# Reading a minibinder interface on a DUF192 protein

The binder covers a largely nonpolar surface on a DUF192 domain-containing protein from a Micrarchaeota archaeon. A short helix supplies proline, leucine, isoleucine and arginine side chains, and nearby loops add a methionine, a histidine and several phenylalanines.

Target sequence: MIVENKRNGKKVTCEKACTPLSQIRGLMFRREVIPILFDFFRDDIHPIHSFFVPSAFYAIYISSSGEVVDKFRVVPSELHRQNSGPARYLLEIDEKRAAWFKKGDRVVLDARMENT

Starting binder sequence: SEEEEAEEEIEEITEEIREIFEGLKDDEDIEYILSKIKKLIKKAKKLMKKLKKMKNTKKIKKLKKKVKMMYKFLKMAYNIFLKYYIKLIKKNN

Computed backbone of the complex, before any changes:
């Protein structure tokens, strides 16, 4: 899965989390923060946790229309954080690449699995 | 000591959680996962009761906080897996 920000052309290759099992795990017990794109399949409020994650990360919530609606920093061991407005997608990402996105940005989600 | 034993119990519960989630696959046996989480919830609850009976040193206060957060995580995870399991049963009926 590739997330591209139309404002600046930045692209992020992400692991997908589309099942309840993968979404509860997220960054749990990973060696480092990796880009993970969650698909909740509808715009809604989607709480997250940060138990057992390796380090701080950024939560970037994206609406079904591809608009970044929320962005905030999450430290390890937070039980409950959530978006303030409806979003279908969540990008969990490191601080360095999180800087490529800001609220109001338009992104394109490309479900490419293959390298060519 | 009682403090050391409580720390060891916390580490044991943490390792069991790791085993569940590091080995987790999309086709995992949800009944098995629910059973394991339910047992861990009971362990965490017993450990909270044990810690409440101990002298409330600075270290014991920290352990109480750790176990309480662990208990809340386990309860949240149980509810999510339970909802998923119920959907699977209805889908197959």
């Amino acid at each position: 899965m590739i997330v591209e920000n139309k404002r600046n052309g930045k692209k992020v290759t992400c692991e997908k989390a589309c099942t309840p099992l993968s979404q509860i795990r997220g960054l749990m017990f990973r060696r480092e923060v990796i880009p993970i794109l969650f698909d909740f399949f509808r715009d809604d409020i989607h709480p997250i946790h940060s138990f057992f994650v390796p380090s701080a990360f950024y939560a970037i919530y994206i609406s079904s229309s591809g608009e970044v609606v929320d962005k905030f920093r999450v430290v390890p061991s937070e039980l409950h954080r959530q978006n303030s407005g409806p979003a279908r997608y969540l990008l969990e990402i490191d601080e360095k690449r999180a800087a490529w996105f800001k609220k109001g940005d338009r992104v394109v989600l490309d479900a490419r699995m293959e390298n060519t | 000591s009682e403090e050391e034993e409580a720390e060891e119990e916390i580490e044991e519960i943490t390792e069991e959680i790791r085993e569940i989630f590091e080995g987790l696959k999309d086709d995992e046996d949800i009944e098995y996962i629910l059973s394991k989480i339910k047992k861990l919830i009971k362990k965490a609850k017993k450990l909270m009761k044990k810690l409440k009976k101990m002298k409330n040193t600075k270290k014991i206060k920290k352990l109480k906080k750790k176990v309480k957060m662990m208990y809340k995580f386990l309860k949240m995870a149980y509810n999510i897996f339970l909802k998923y399991y119920i959907k699977l049963i209805k889908k197959n009926n």

The binder has 93 residues and meets the target mainly through helices 1 and 3. All structures and binding outcomes here are computed, and none has been tested experimentally. Each trial mutates the baseline, meaning the best design so far, and is compared with it.

## Along helix 3

Trial 1. The binder's Ile80 touches the target's Ile24, and its Phe81 touches the target's Leu21 and Ile24. Is the Ile80→Val + Phe81→Leu variant predicted to bind more strongly than the starting design?

Result: Yes, and it becomes the baseline. Both smaller side chains keep their partners, while the binder's Glu22 loses contact with the target's Phe29. Compact aliphatic groups may fit this aliphatic part of the target better, but the trial cannot separate the two mutations.

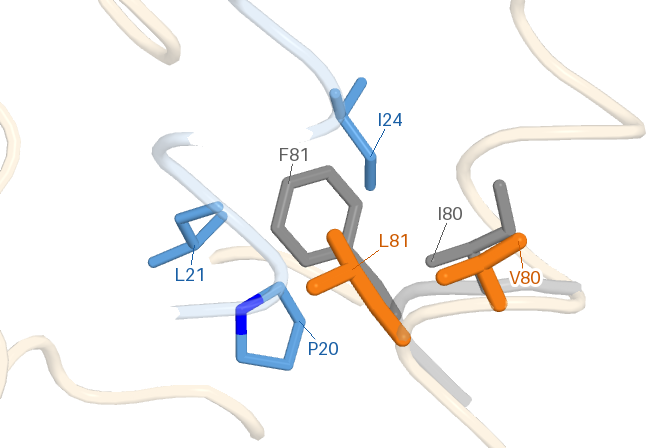
Ile80→Val + Phe81→Leu beside the target's Pro20, Leu21 and Ile24, with old side chains in gray, new ones in orange and target residues in blue. Each close-up shows one of several predicted models, with close polar atoms joined by dashes; the discussion ignores those that don't recur across predictions.

Trial 2. Ile33, in binder helix 2, touches the target's Leu21, while the binder's Phe73 lies among the target's Ile24, Met28, His49, Phe51 and Phe52. Is predicted binding lost with Ile33→Gln + Phe73→Leu?

Result: Yes, it declines, and the baseline stays. Gln33 finds no steady partner. Leu73 no longer reaches the target's Ile24, nor does the binder's Leu81, though Val80 gains the target's Pro20. Either mutation could be responsible, since both reduce nonpolar contact.

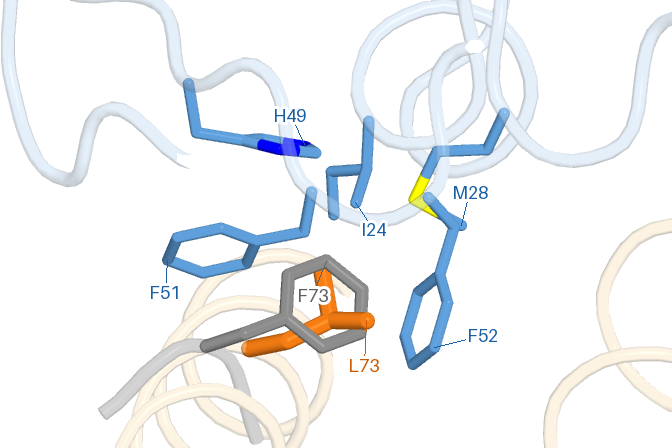
Phe73→Leu among the target's Ile24, Met28, His49, Phe51 and Phe52.

Trial 3. Arg18, in binder helix 1, rests against the target's Phe29, and Lys91, in helix 3, has no lasting target contact. Does Arg18→Lys + Lys91→Leu improve modeled binding?

Result: No, it is roughly neutral, and neither mutation is kept. Lys18 still meets the target's Phe29, probably because lysine also has a long hydrocarbon stem. Leu91 stays clear of the interface.

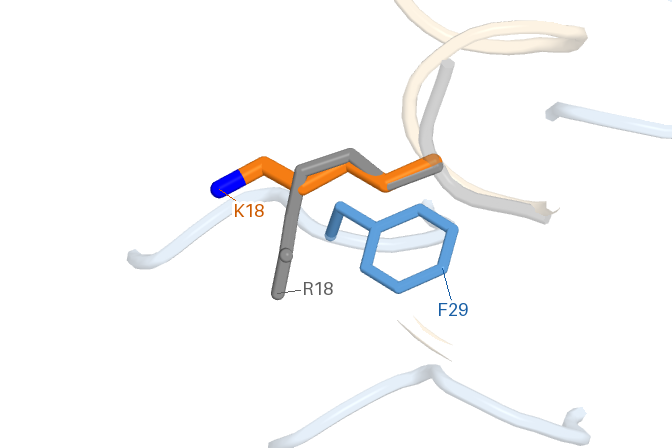
Arg18→Lys next to the target's Phe29.

Trial 4. The binder's Phe73 spans the target's Ile24, Met28, His49, Phe51 and Phe52. Is the Phe73→Val variant expected to lose affinity?

Result: Yes, predicted affinity falls, so Phe73 stays. Of those target residues, valine reaches only Phe51. It is nonpolar but apparently too short to fill the space that the ring occupies.

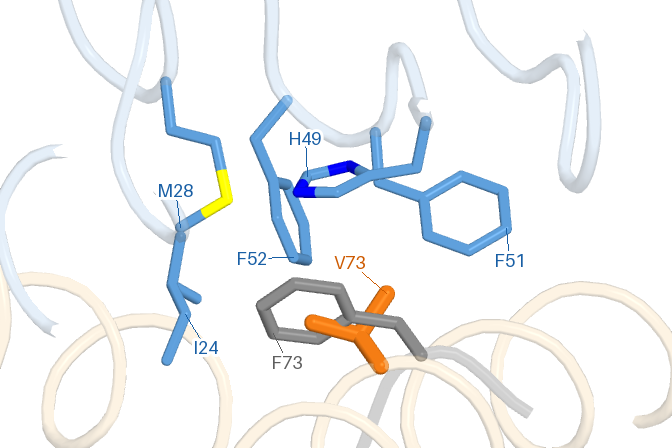
Phe73→Val with the target's Ile24, Met28, His49, Phe51 and Phe52.

Trial 5. The binder's Leu81 sits against the target's Leu21 and Ile24. How would you characterize the predicted outcome of Leu81→Gln?

Result: Binding is impaired in the model, and Leu81 stays. Gln81 keeps the target's Leu21 but loses Ile24, which the binder's Met76 now touches. A polar amide probably suits these hydrocarbon neighbors poorly, as they offer no side-chain hydrogen bonds to replace those it makes with water.

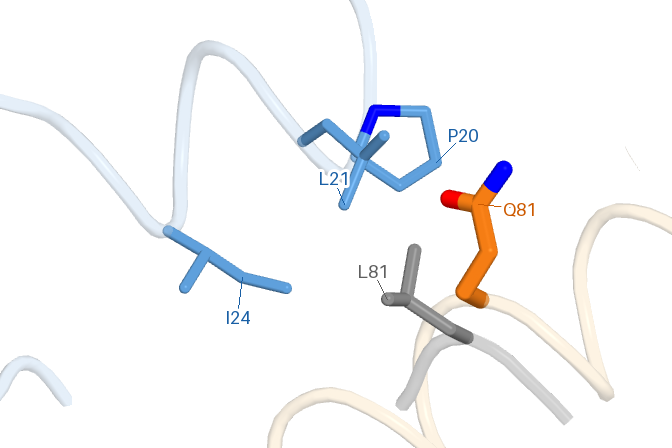
Leu81→Gln near the target's Pro20, Leu21 and Ile24.

## Helix 1 and the flanking contacts

Trial 6. The binder's Arg18 contacts the target's Phe29, and its Leu81 contacts the target's Leu21 and Ile24. Is the Arg18→Pro + Leu81→Asn variant a stronger predicted binder than the baseline?

Result: No, it is far weaker and is discarded. The model cannot place the binder reliably, so there are no new contacts to read. Proline may disrupt helix 1, and asparagine brings another amide to a nonpolar spot. Either or both could account for the drop.

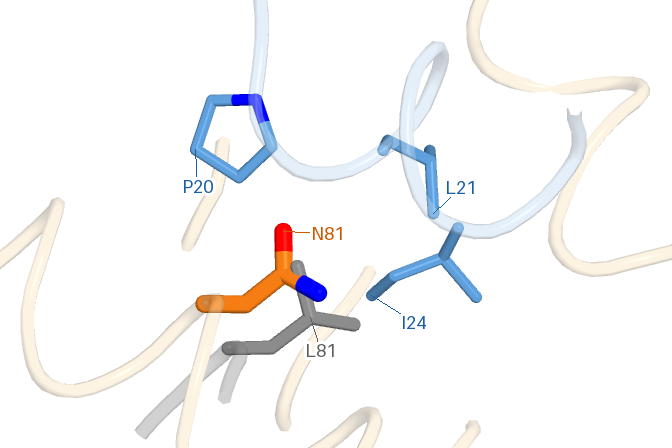
Leu81→Asn near the target's Pro20, Leu21 and Ile24.

Trial 7. Phe21, in binder helix 1, nestles against the target's Leu21, Ile24, Arg25 and Met28. Is binding lost in the model with Phe21→Lys?

Result: Yes, predicted binding declines sharply, and Phe21 stays. No dependable bound arrangement emerges. Lysine likely fails because it replaces a broad nonpolar ring with a positive charge, among greasy side chains and close to the target's positive Arg25.

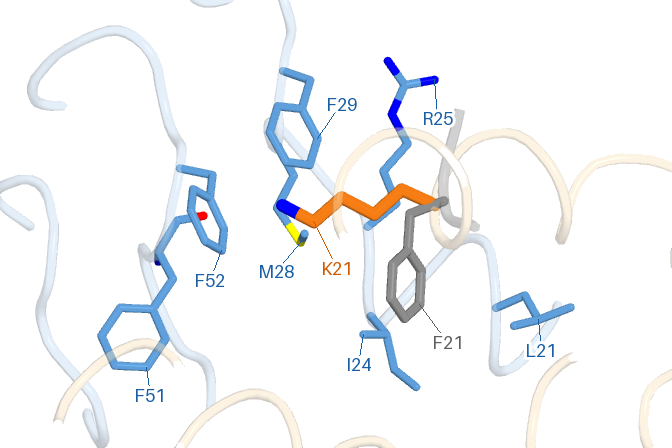
Phe21→Lys, with the variant laid onto the earlier design's pose, among target residues including Leu21, Ile24, Arg25 and Met28.

Trial 8. Met69, in binder helix 3, touches the target's Phe51 and Ser77. Does Met69→Ser improve predicted binding?

Result: No, it makes little difference and is not adopted. Serine keeps the target's Phe51 and gives up Ser77, suggesting that methionine's extra reach adds little in this baseline.

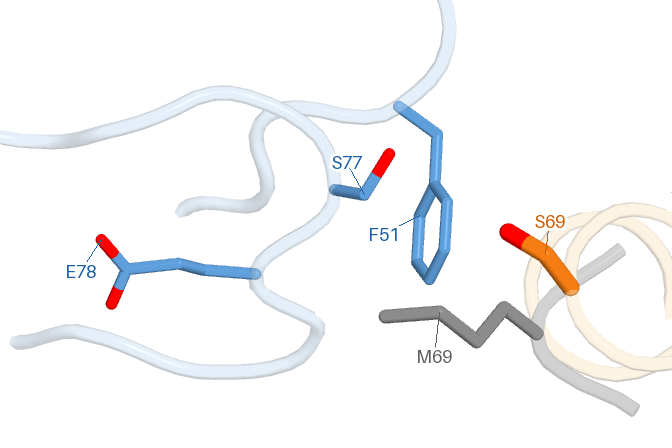
Met69→Ser beside the target's Phe51, Ser77 and Glu78.

Trial 9. The binder's Arg18 lies against the target's Phe29, while its Leu24, in the loop after helix 1, has no consistent partner. Does the Arg18→Met + Leu24→Met variant lose predicted affinity?

Result: No, it is preserved, and the baseline is unchanged. Met18 maintains the contact with the target's Phe29, so a charge seems unnecessary there. Met24 reaches the target's Leu21, but the added contact brings no evident benefit.

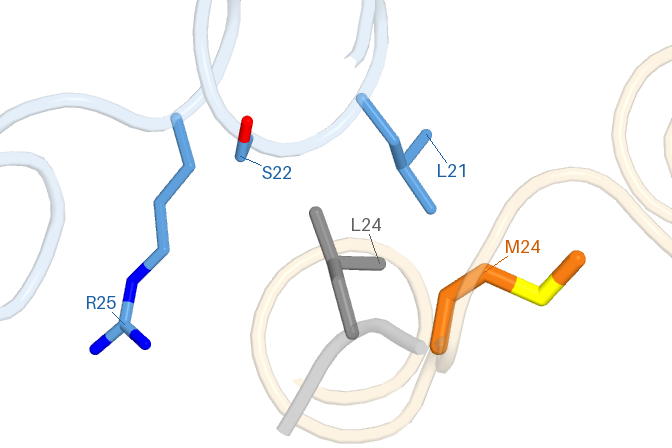
Leu24→Met near the target's Leu21, Ser22 and Arg25.

## Around the rim of the patch

Trial 10. The binder's Glu22 touches the target's Arg25, and its Tyr84 touches the target's Pro20. What is the predicted binding outcome of Glu22→Val + Tyr84→Glu?

Result: Modeled binding improves, and both mutations enter the baseline. Val22 keeps the target's Arg25 and adds Phe29, while Glu84 still meets the target's Pro20. Valine may help by covering more of the Phe29 ring, and glutamate favors a helix, but neither is tested alone.

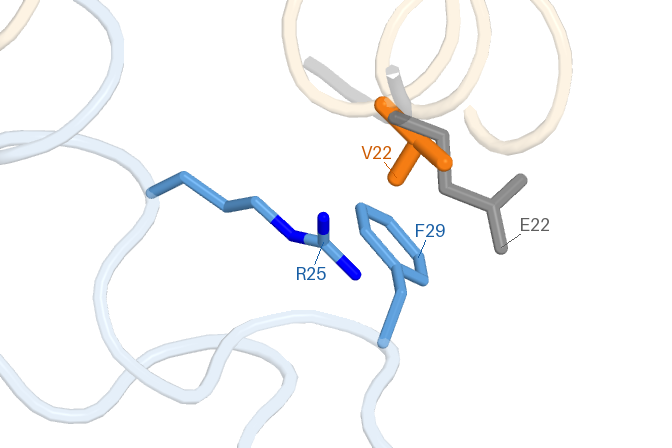
Glu22→Val beside the target's Arg25 and Phe29.

Trial 11. Lys66, in binder helix 3, makes no steady contact with the target. Is the Lys66→Phe variant expected to bind more strongly than the baseline?

Result: Yes, it is predicted to be stronger, and Phe66 is carried forward. The new ring meets the target's Phe51 and Phe52, probably extending the buried nonpolar surface. Other contacts shift too: the binder's Thr14 gains the target's Phe52 as Phe73 loses it, and binder residues Met69 and Met70 gain the target's Leu79 and Phe51, respectively. The binder's Lys87 also no longer sits near the target's like-charged Arg42.

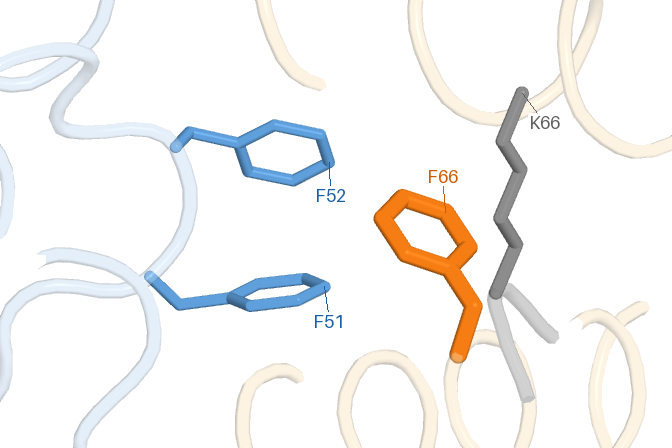
Lys66→Phe next to the target's Phe51 and Phe52.

Trial 12. The binder's loop residue Asp26 touches the target's Thr19, and its Met69 now touches the target's Phe51, Ser77 and Leu79. Is predicted binding lost with Asp26→Ser + Met69→Ala?

Result: Yes, it weakens, and the pair is dropped. Ser26 retains the target's Thr19, while Ala69 retains only the target's Phe51. Since serine was tolerated at 69 earlier, small size alone is not a sufficient explanation. Methionine may matter more now that it reaches Leu79, or losing Asp26 may carry the cost.

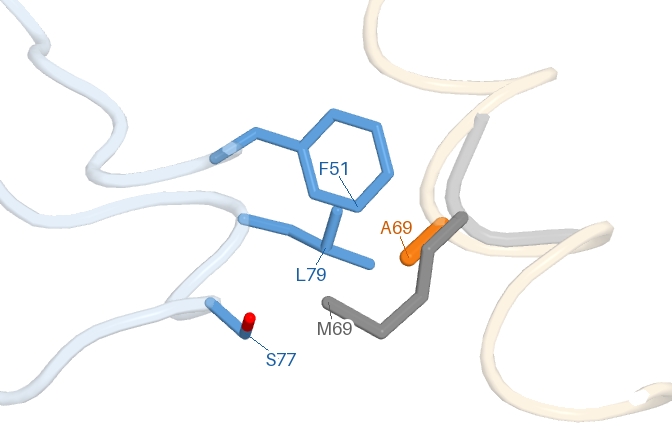
Met69→Ala with the target's Phe51, Ser77 and Leu79.

Trial 13. The binder's Val80 contacts the target's Ile24. Does Val80→Ile, which restores the starting residue, improve computed binding?

Result: No, it is about neutral, and Val80 stays. Isoleucine touches the same partner, so either branched side chain seems adequate. This hints that Phe81→Leu drove the gain in trial 1, although the baseline has changed since then.

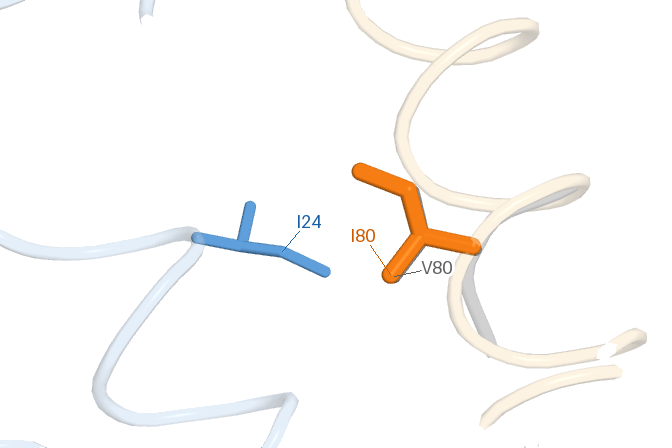
Val80→Ile against the target's Ile24.

## The center of the patch and the Phe29 side

Trial 14. The binder's Phe21 contacts the target's Leu21, Ile24, Arg25 and Met28, and its Phe73 contacts the target's Ile24, Met28, His49 and Phe51. Does the Phe21→Leu + Phe73→Trp variant lose modeled affinity?

Result: Yes, a great deal, and it is set aside. Trp73 keeps the same partners and even forms a hydrogen bond to the target's His49. The binder's Leu21, however, trades the target's Leu21 and Ile24 for Phe29. Binder residues Ile17 and Val22 also lose the target's Phe52 and Arg25, respectively. Shrinking one central side chain while enlarging the other may unsettle helix 1, though the blame cannot be divided.

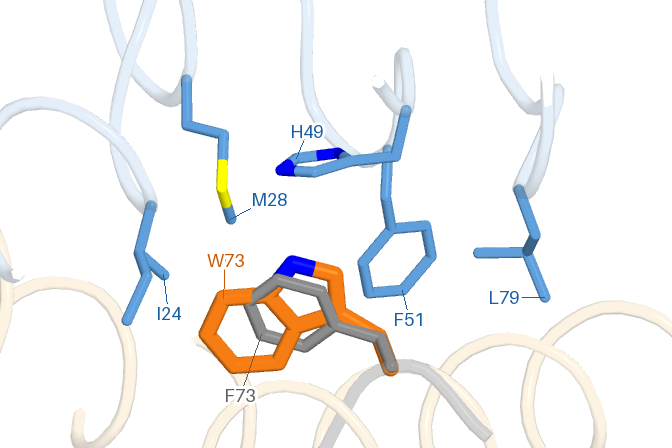
Phe73→Trp among the target's Ile24, Met28, His49, Phe51 and Leu79.

Trial 15. The binder's Phe21 and Phe73 share the target's Ile24 and Met28 as partners. How would you describe the expected outcome of Phe21→Glu + Phe73→Tyr?

Result: Predicted binding is severely impaired, and both phenylalanines stay. The model settles on no trustworthy complex. Burying glutamate's charge is a plausible cause, echoing lysine at the same position, but tyrosine's added hydroxyl may also contribute.

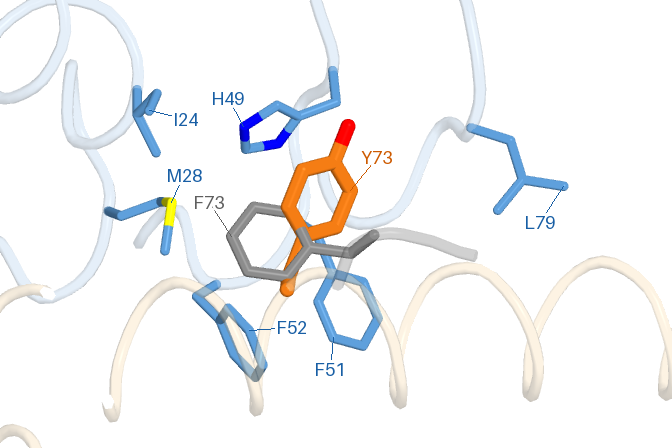
Phe73→Tyr among target residues including Ile24, Met28, His49 and Phe51.

Trial 16. The binder's Arg18 leans on the target's Phe29, and its Leu24 only grazes the target's Leu21. Is the Arg18→Lys + Leu24→Tyr variant a stronger predicted binder than the baseline?

Result: No, it is about equivalent and is not kept. Lys18 holds the target's Phe29, and Tyr24 makes fuller contact with the target's Leu21. As with methionine at 24, this contact may be too peripheral to matter.

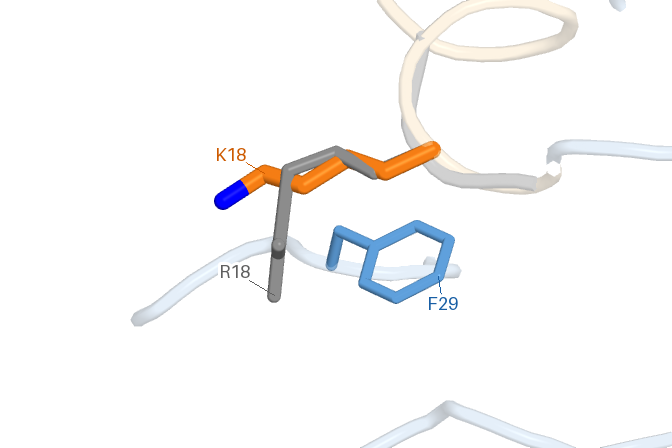
Arg18→Lys beside the target's Phe29.

## What the target asks of a binder

The best design is the one from trial 11, carrying Glu22→Val + Lys66→Phe + Ile80→Val + Phe81→Leu + Tyr84→Glu. It is predicted to bind far better than the starting design, and its interface is modeled with confidence.

Final binder sequence: SEEEEAEEEIEEITEEIREIFVGLKDDEDIEYILSKIKKLIKKAKKLMKKLKKMKNTKKIKKLKKFVKMMYKFLKMAYNVLLKEYIKLIKKNN

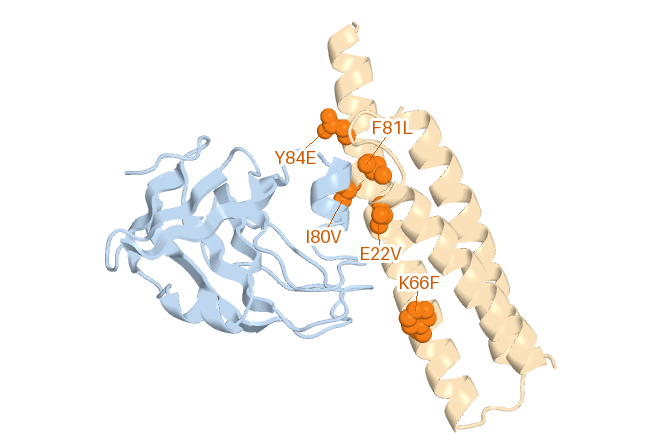
The final complex, with the target in pale blue, the binder in pale orange and side chains that differ from the start as orange spheres.

The predictions favor a continuous nonpolar face, centered on phenylalanines at binder positions 21 and 73 that cover the target's Ile24 and Met28. Another phenylalanine at 66 extends that face over the target's Phe51 and Phe52. Against the target's short helix, they favor leucine at 81 and accept valine or isoleucine at 80. Val22 and Glu84 are supported as a pair.

The edges appear more forgiving. Binder position 18 accepts arginine, lysine or methionine beside the target's Phe29, and extra contact from position 24 brings no predicted gain. The models argue against a charge at 21, a small side chain at 73 and a polar amide at 81. Proline at 18, glutamine at 33, shortening 26 and 69 together, and the other replacements for Phe21 and Phe73 also warrant caution, though these appear only in paired mutations.